The target is a thiol peroxidase from Mycoplasmatota.

Target sequence: MERTVTLGHLPLTLHGKEAELGQQINLVGAKAGGFVQEKVARNHEFAVLGVFPSINTNVCDLQVLELGKLSEKYTDFDFFTFSVDLPSALGEYKAGHPTGRVELYSDYYNRNVGVQLGVLINELHLLARGLFILDKDNKVVYKQINDVVSSQADFPKLEAELKKLSK

Starting binder: SFFHRLLDEYEEFIRENYRETRRQYRRIRRLRRRVRGKEEPSIRDWEALHRIFFSALRRVYGLPW

Predicted starting complex, target first:
């Protein structure tokens, strides 16, 4: 069965399979303001990972700002995002916005993280909107992927899970 | 390469929506000429490709995303 999302009135399809709970993700991308492909650094047992179509849109901006706020409240978690924005665009965004402890990463080079998570939009080659939690081995322990890409992610659900995992 | 495959797909999208994306069509054709025969696209080539495509998406769908 084909997985679908919507953007406005436009029906779109997601590439491949949705990532399963327990699936290990190979997190490699370009850090905001950088240019090399690098492994995402992990400092805590759990990480929050946000994904979205493009940082220069209103809903994506608000998603990153909310992650920034949570990153300062839940200091025992890593926080990062993936989108296909170029590292230079992510760097400019980070310099001008309160992103807290969130590290912004680019999937521009090969969309490999988007493909592994199952959030690559076939028709646009952008990532859908979602929130994930990964364990220390980058295995998925929580996931939500929006059916309506233009709608904000469910942060109350995410925070409920953060409270359960917080020590 | 993935860059050239993506260039092809983005140009097709722009061509299919030519009425709304005439300027983007000229830009992506110019970019294709610039990158012809390149084994490795530069960071400036990537920037141009993405800027052109996002501009076309905004024209076609009018979406803030």
């Amino acid at each position: 069965m084909e997985r679908t999302v919507t953007l406005g009135h436009l029906p779109l399809t997601l590439h491949g399979k949705e990532a399963e709970l327990g699936q290990q993700i190979n997190l490699v991308g370009a850090k905001a303001g950088g240019f090399v492909q690098e492994k995402v650094a992990r400092n805590h047992e759990f990480a929050v990972l946000g994904v979205f179509p493009s940082i220069n849109t209103n809903v994506c901006d608000l998603q990153v700002l909310e992650l920034g706020k949570l990153s300062e409240k839940y200091t025992d978690f890593d926080f990062f995002t993936f989108s296909v924005d170029l590292p230079s665009a992510l760097g400019e965004y980070k310099a001008g916005h309160p992103t807290g402890r969130v590290e912004l990463y680019s999937d521009y080079y090969n969309r490999n993280v988007g493909v592994q998570l199952g959030v690559l939009i076939n028709e646009l080659h952008l990532l859908a909107r979602g929130l994930f939690i990964l364990d220390k081995d980058n295995k998925v322990v929580y996931k939500q992927i929006n059916d309506v890409v233009s709608s904000q992610a469910d942060f109350p659900k995410l925070e409920a899970e953060l409270k359960k995992l917080s020590k | 390469s993935f860059f050239h495959r993506l260039l092809d797909e983005y140009e097709e999208f722009i061509r299919e929506n030519y009425r709304e994306t005439r300027r983007q069509y000229r830009r992506i054709r110019r970019l294709r000429r610039r990158v012809r025969g390149k084994e490795e696209p530069s960071i400036r080539d990537w920037e141009a490709l993405h800027r052109i495509f996002f501009s076309a998406l905004r024209r076609v769908y009018g979406l803030p995303w």

All structures and binding outcomes here are computed predictions, not measurements.

Mutant 1 changes proline 64 to asparagine in the binder's tail, where the proline grazes target Thr57 and Asn58. Computed against the start, the outcome is strongly positive for binding, and the mutant becomes the running best. Asn64 makes little contact itself, but binder Leu63 gains a backbone hydrogen bond with target Asn58, and binder Trp65 reaches target Ser54. Removing proline's ring probably lets the tail settle.

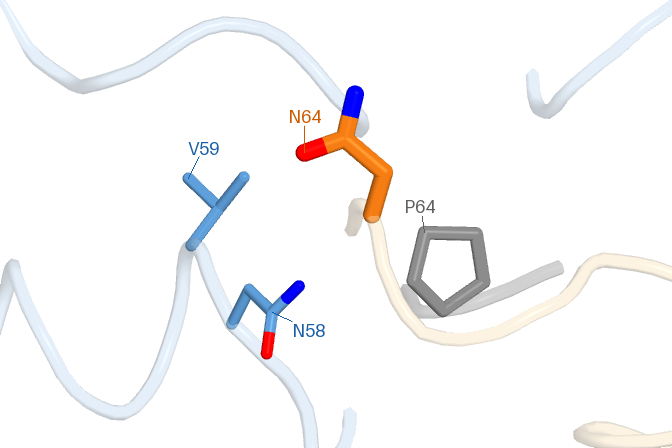
Proline 64 (gray) to asparagine (orange), with target Asn58 and Val59 in blue. The close-ups each come from a single predicted structure, whose polar contacts are dashed; only those that persist from model to model count as bonds in the text.

Mutant 2 changes phenylalanine 2 to serine in helix 1, removing a ring that rests on target Tyr109, Asn110 and Arg111. Predicted affinity decreases, and the edit is dropped. Ser2 hydrogen-bonds to the Tyr109 backbone, which apparently does not repay the lost packing here.

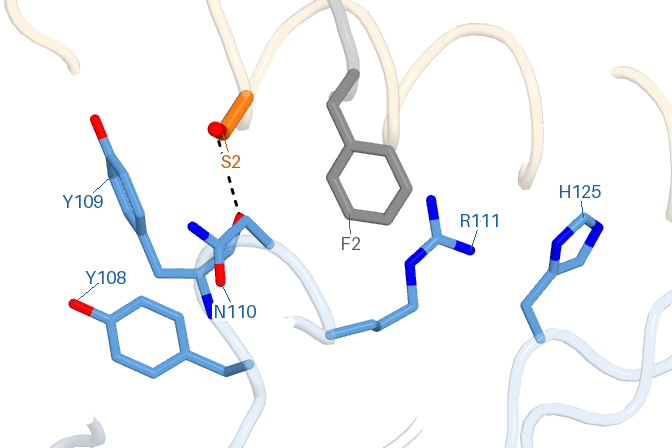
Phenylalanine 2 to serine, near target Tyr109, Asn110 and Arg111.

Mutant 3 changes tyrosine 61 to glycine and asparagine 64 to lysine. The tyrosine, in helix 2, covers target Leu7 and Leu10, while the asparagine brushes target Asn58, Val59 and Ser150. The swap is expected to leave a weaker binder and is not kept. Gly61 only grazes target His9, Lys64 has no stable partner, and the tail loses backbone hydrogen bonds. Uncovering the leucines may contribute.

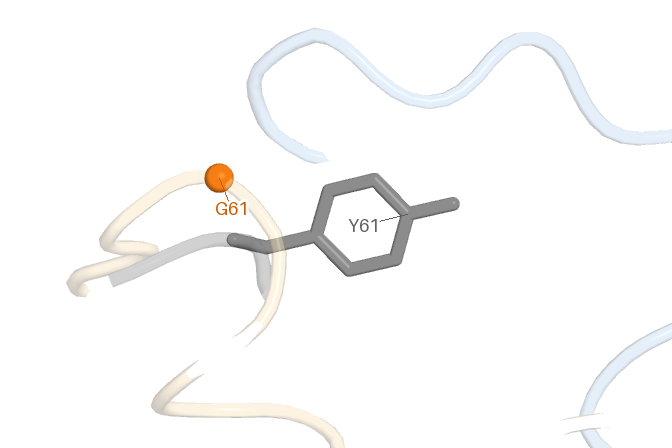
Tyrosine 61 to glycine, with the old binder laid onto the new pose and no target residue close enough to draw.

Mutant 4 changes histidine 50 to valine and leucine 57 to arginine in helix 2. The histidine lies against target Leu86, and the leucine skims target Leu124 and Leu126. Benchmarked against the running best, the mutant ranks far lower for predicted binding and is dropped. It cannot be placed reliably, so a poor match between arginine and those leucines is only a guess.

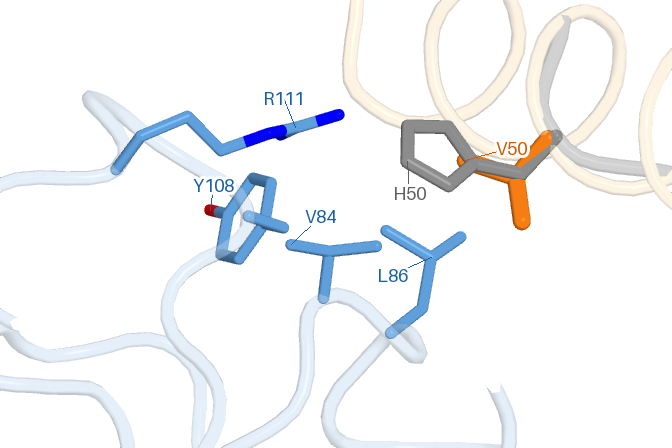
Histidine 50 to valine, laid onto the earlier pose near target Val84, Leu86 and Tyr108.

Mutant 5 changes glutamate 9 to tyrosine and phenylalanine 53 to tyrosine. The helix 1 glutamate touches and hydrogen-bonds to target His125, and the helix 2 phenylalanine sits on target Leu124. The computed outcome is positive for binding, and both edits carry forward. Tyr9 still contacts His125, while Tyr53 hydrogen-bonds to the Leu124 backbone and meets target Leu126. A ring with a hydroxyl plausibly suits exposed backbone among leucines, though neither edit is isolated.

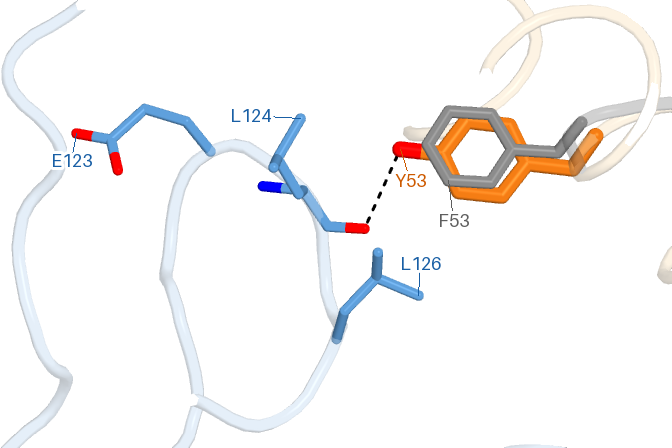
Phenylalanine 53 to tyrosine, near target Glu123, Leu124 and Leu126.

Mutant 6 changes leucine 57 to tyrosine and tryptophan 65 to aspartate. The leucine contacts target Leu126, and the terminal tryptophan nestles among target Leu7, Pro53, Ser54, Thr57, Leu126 and Ser150. Predicted affinity decreases sharply, and neither edit stays. No dependable bound arrangement emerges. A small charged side chain probably suits this partly hydrophobic pocket poorly, and Tyr57 could add crowding.

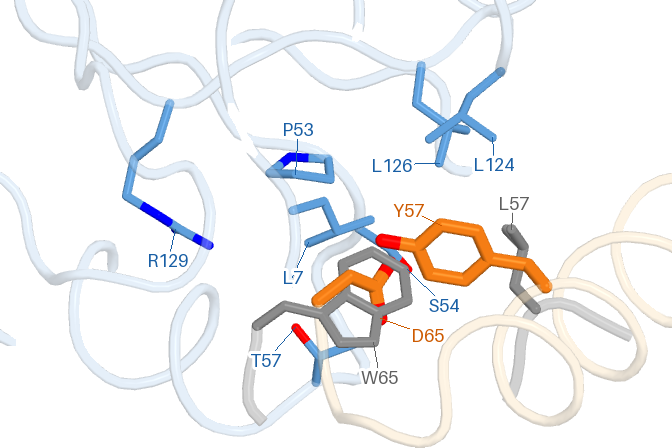
Tryptophan 65 to aspartate and leucine 57 to tyrosine, near target Leu7, Pro53 and Leu126.

Mutant 7 changes phenylalanine 2 to proline, again replacing the ring on target Tyr109, Asn110 and Arg111. Swapping in proline is predicted to weaken binding, so Phe2 stays. Of those partners, Pro2 keeps only Tyr109, suggesting that it is too compact to span the patch.

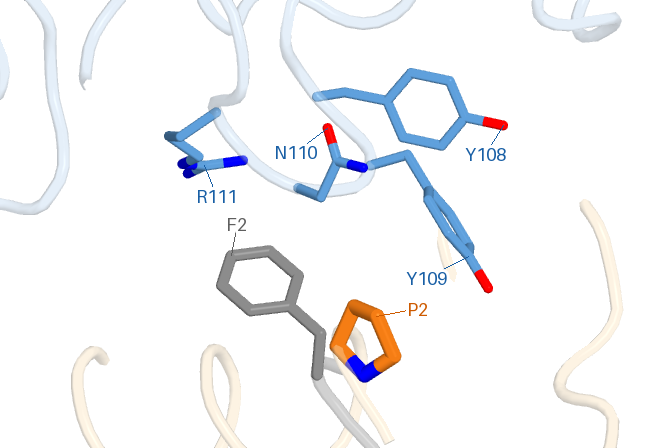
Phenylalanine 2 to proline, near target Tyr109, Asn110 and Arg111.

Mutant 8 changes phenylalanine 13 to aspartate in helix 1, where the ring leans on target Leu124. It ranks far below the running best for predicted binding and is discarded. Asp13 scarcely reaches Leu124, and binder Tyr53 loses its hydrogen bond there. The likely cost is trading hydrophobic cover for a charge.

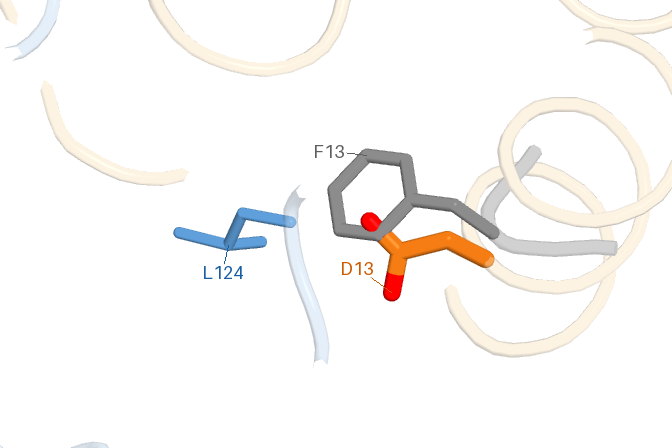
Phenylalanine 13 to aspartate, beside target Leu124.

Mutant 9 changes tyrosine 9 to glutamate and tyrosine 61 to phenylalanine. The first tyrosine contacts target His125, the second target Leu7 and Leu124. Computed against the running best, the outcome is positive for binding, and both edits are kept. Glu9 stays against His125, and Phe61 adds target Leu10 to its partners. A ring without a hydroxyl may fit this leucine cluster better, but the edits' contributions cannot be separated.

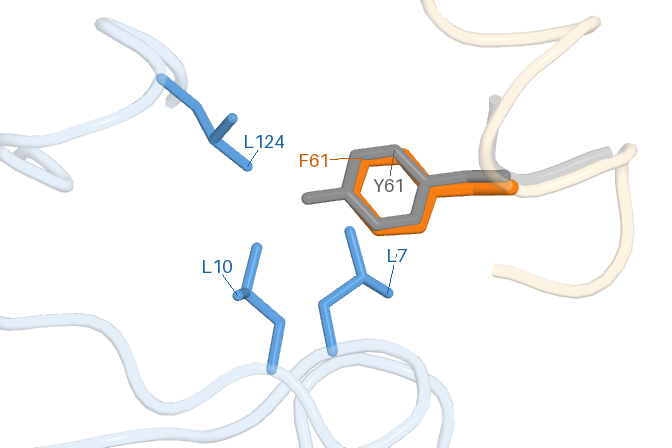
Tyrosine 61 to phenylalanine, near target Leu7, Leu10 and Leu124.

Mutant 10 changes leucine 6 to tyrosine in helix 1 and tryptophan 46 to valine in helix 2. The leucine touches target Arg111 and His125, the tryptophan target Leu86, Tyr108 and Tyr109. Predicted affinity is roughly maintained, and the running best stands. Val46 loses Tyr109, but Tyr6 now lies against it and hydrogen-bonds to its backbone, so one edit may offset the other.

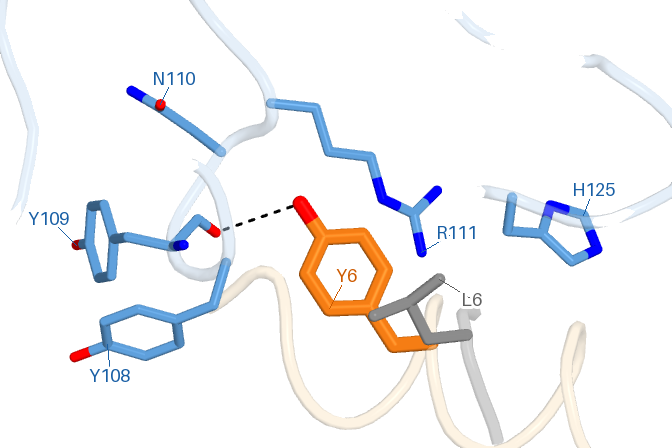
Leucine 6 to tyrosine, near target Tyr109, Arg111 and His125.

Mutant 11 changes phenylalanine 2 to asparagine and arginine 5 to isoleucine in helix 1. The ring spans target Tyr109, Asn110, Arg111 and His125, while the arginine brushes His125. The swap is expected to leave an about equally good binder and is not adopted. Asn2 keeps only Tyr109, and Ile5 grazes Arg111. A new salt bridge from binder Glu9 to Arg111 may compensate for the missing ring.

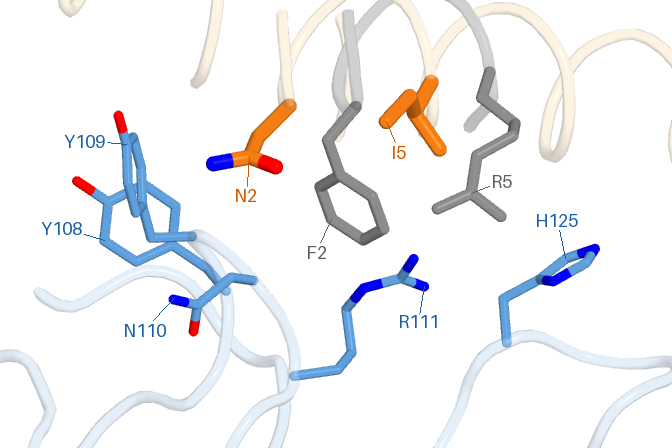
Phenylalanine 2 to asparagine and arginine 5 to isoleucine, near target Tyr109, Arg111 and His125.

Mutant 12 changes glutamate 47 to proline and histidine 50 to tryptophan. Both old residues contact target Leu86, and the glutamate hydrogen-bonds to target Ser88. The mutant ranks far lower for predicted binding than the running best and is dropped. Its placement is too uncertain for contacts to explain this. Proline could distort helix 2, and tryptophan could be too bulky.

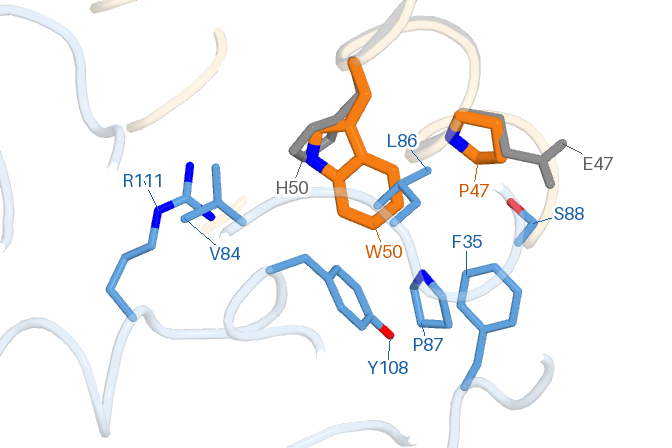
Histidine 50 to tryptophan and glutamate 47 to proline, laid onto the earlier pose near target Leu86 and Ser88.

Mutant 13 changes tryptophan 65 to tyrosine in the pocket that includes target Leu7, Pro53, Ser54 and Leu126. The computed outcome is negative for binding, so Trp65 stays. Tyr65 retains the backbone hydrogen bonds and adds another to target Cys60, but loses Ser54 and Leu126. The smaller ring probably underfills the pocket.

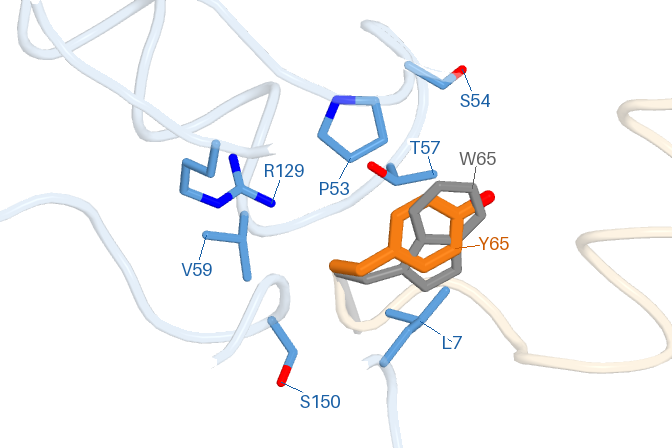
Tryptophan 65 to tyrosine, near target Leu7, Pro53 and Thr57.

Mutant 14 changes phenylalanine 2 to proline and tryptophan 65 to phenylalanine, altering the residues on the target's Tyr109 patch and in its Pro53 pocket. Predicted affinity decreases, and both edits are dropped. Pro2 holds only Tyr109. Phe65 rests on just target Leu7 and Leu126, and loses its backbone bonds to target Asn58 and Val59. Reduced coverage at both ends probably contributes.

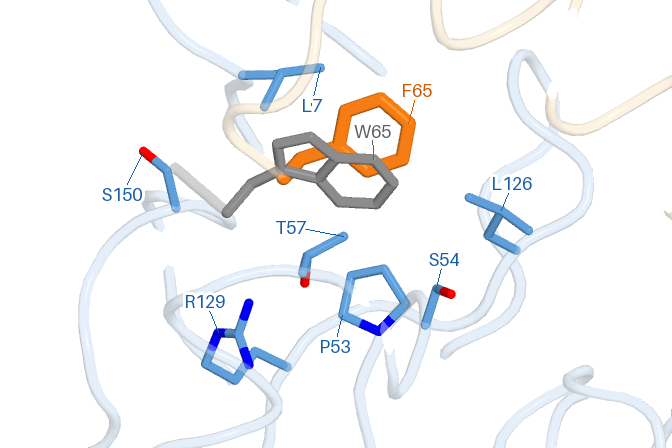
Tryptophan 65 to phenylalanine, near target Leu7, Pro53 and Leu126.

Mutant 15 changes glutamate 47 to alanine and phenylalanine 61 to aspartate. The glutamate engages target Leu86 and Ser88, and the ring covers target Leu7, Leu10 and Leu124. Swapping these in is predicted to leave a much weaker binder, so neither stays. Ala47 hardly reaches Leu86, and Asp61 only skims target His9. Losing the Ser88 hydrogen bond and bringing charge to the leucine cluster may both cost.

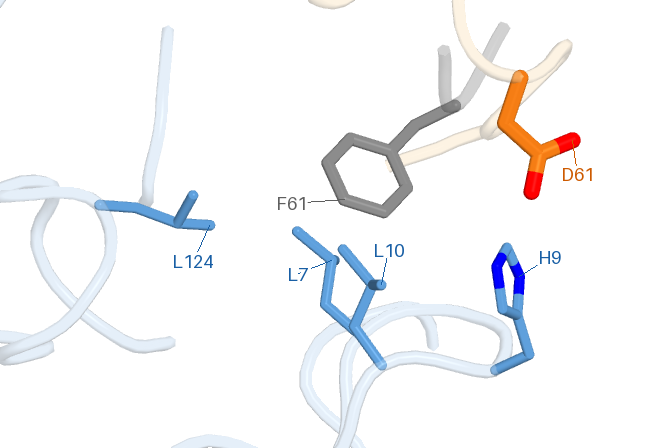
Phenylalanine 61 to aspartate, near target Leu7, His9, Leu10 and Leu124.

Mutant 16 changes glutamate 47 to phenylalanine and tyrosine 53 to arginine. The old residues hydrogen-bond to target Ser88 and the target Leu124 backbone, respectively. Against the running best, it ranks far lower for predicted binding and is discarded. Both bonds disappear, although Phe47 still contacts target Leu86. Arg53 sits close to target Arg111, which probably adds repulsion.

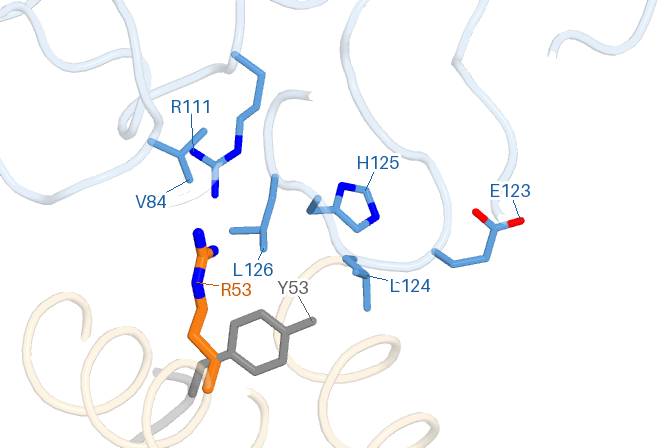
Tyrosine 53 to arginine, near target Arg111, Glu123 and Leu124.

Mutant 17 changes phenylalanine 54 to lysine and leucine 63 to glycine. The helix 2 ring lies on target Ser54, Asn56 and Thr57, and the leucine's backbone bonds to target Asn58. The computed outcome is about flat for binding, and the running best stands. Lys54 hydrogen-bonds to target Ser54 and the target Ile55 backbone and forms a salt bridge with target Asp85, perhaps replacing the lost packing. Gly63 keeps the backbone bond, which needs no side chain.

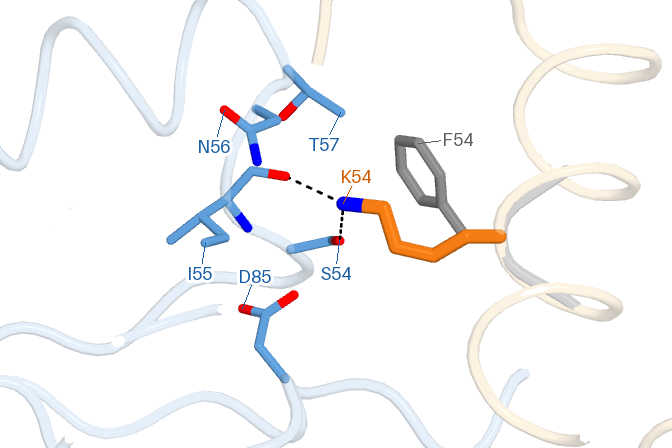
Phenylalanine 54 to lysine, near target Ser54, Ile55 and Asp85.

The overall best is mutant 9, which has a confidently modelled interface and ranks far above the start for predicted binding. Its net edits are phenylalanine 53 to tyrosine, tyrosine 61 to phenylalanine and proline 64 to asparagine.

Final binder: SFFHRLLDEYEEFIRENYRETRRQYRRIRRLRRRVRGKEEPSIRDWEALHRIYFSALRRVFGLNW

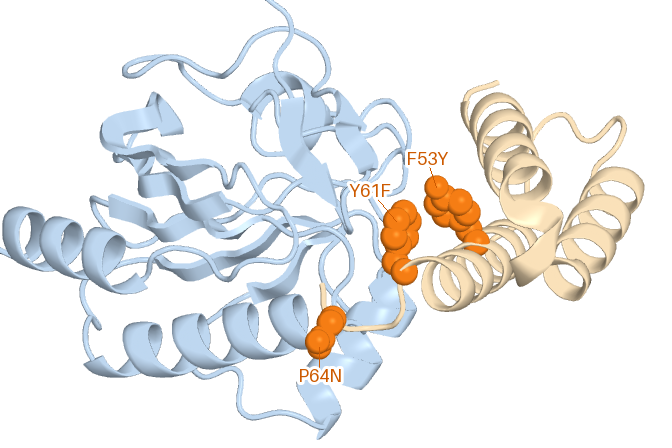
The final complex, with the target pale blue, the binder pale orange and side chains that differ from the start as orange spheres.

The predictions favor hydrophobic rings on the target's leucines, with binder Phe13 on Leu124 and binder Phe61 among Leu7, Leu10 and Leu124. In the binder's tail, they prefer tryptophan at 65 to smaller rings, and asparagine at 64 to proline, with the neighboring backbone bonded along target Thr57 to Val59. Paired edits suggest keeping hydrogen-bonding side chains at binder positions 47 and 53, and binder His50 against target Leu86.

Phenylalanine is preferred to serine or proline at binder position 2, though the rings at 2, 46 and 54 are each replaceable in paired edits that bring new polar contacts. The predictions disfavor charge at binder position 13 and, less certainly because other edits come along, charge at 53, 57, 61 or 65 and proline at 47.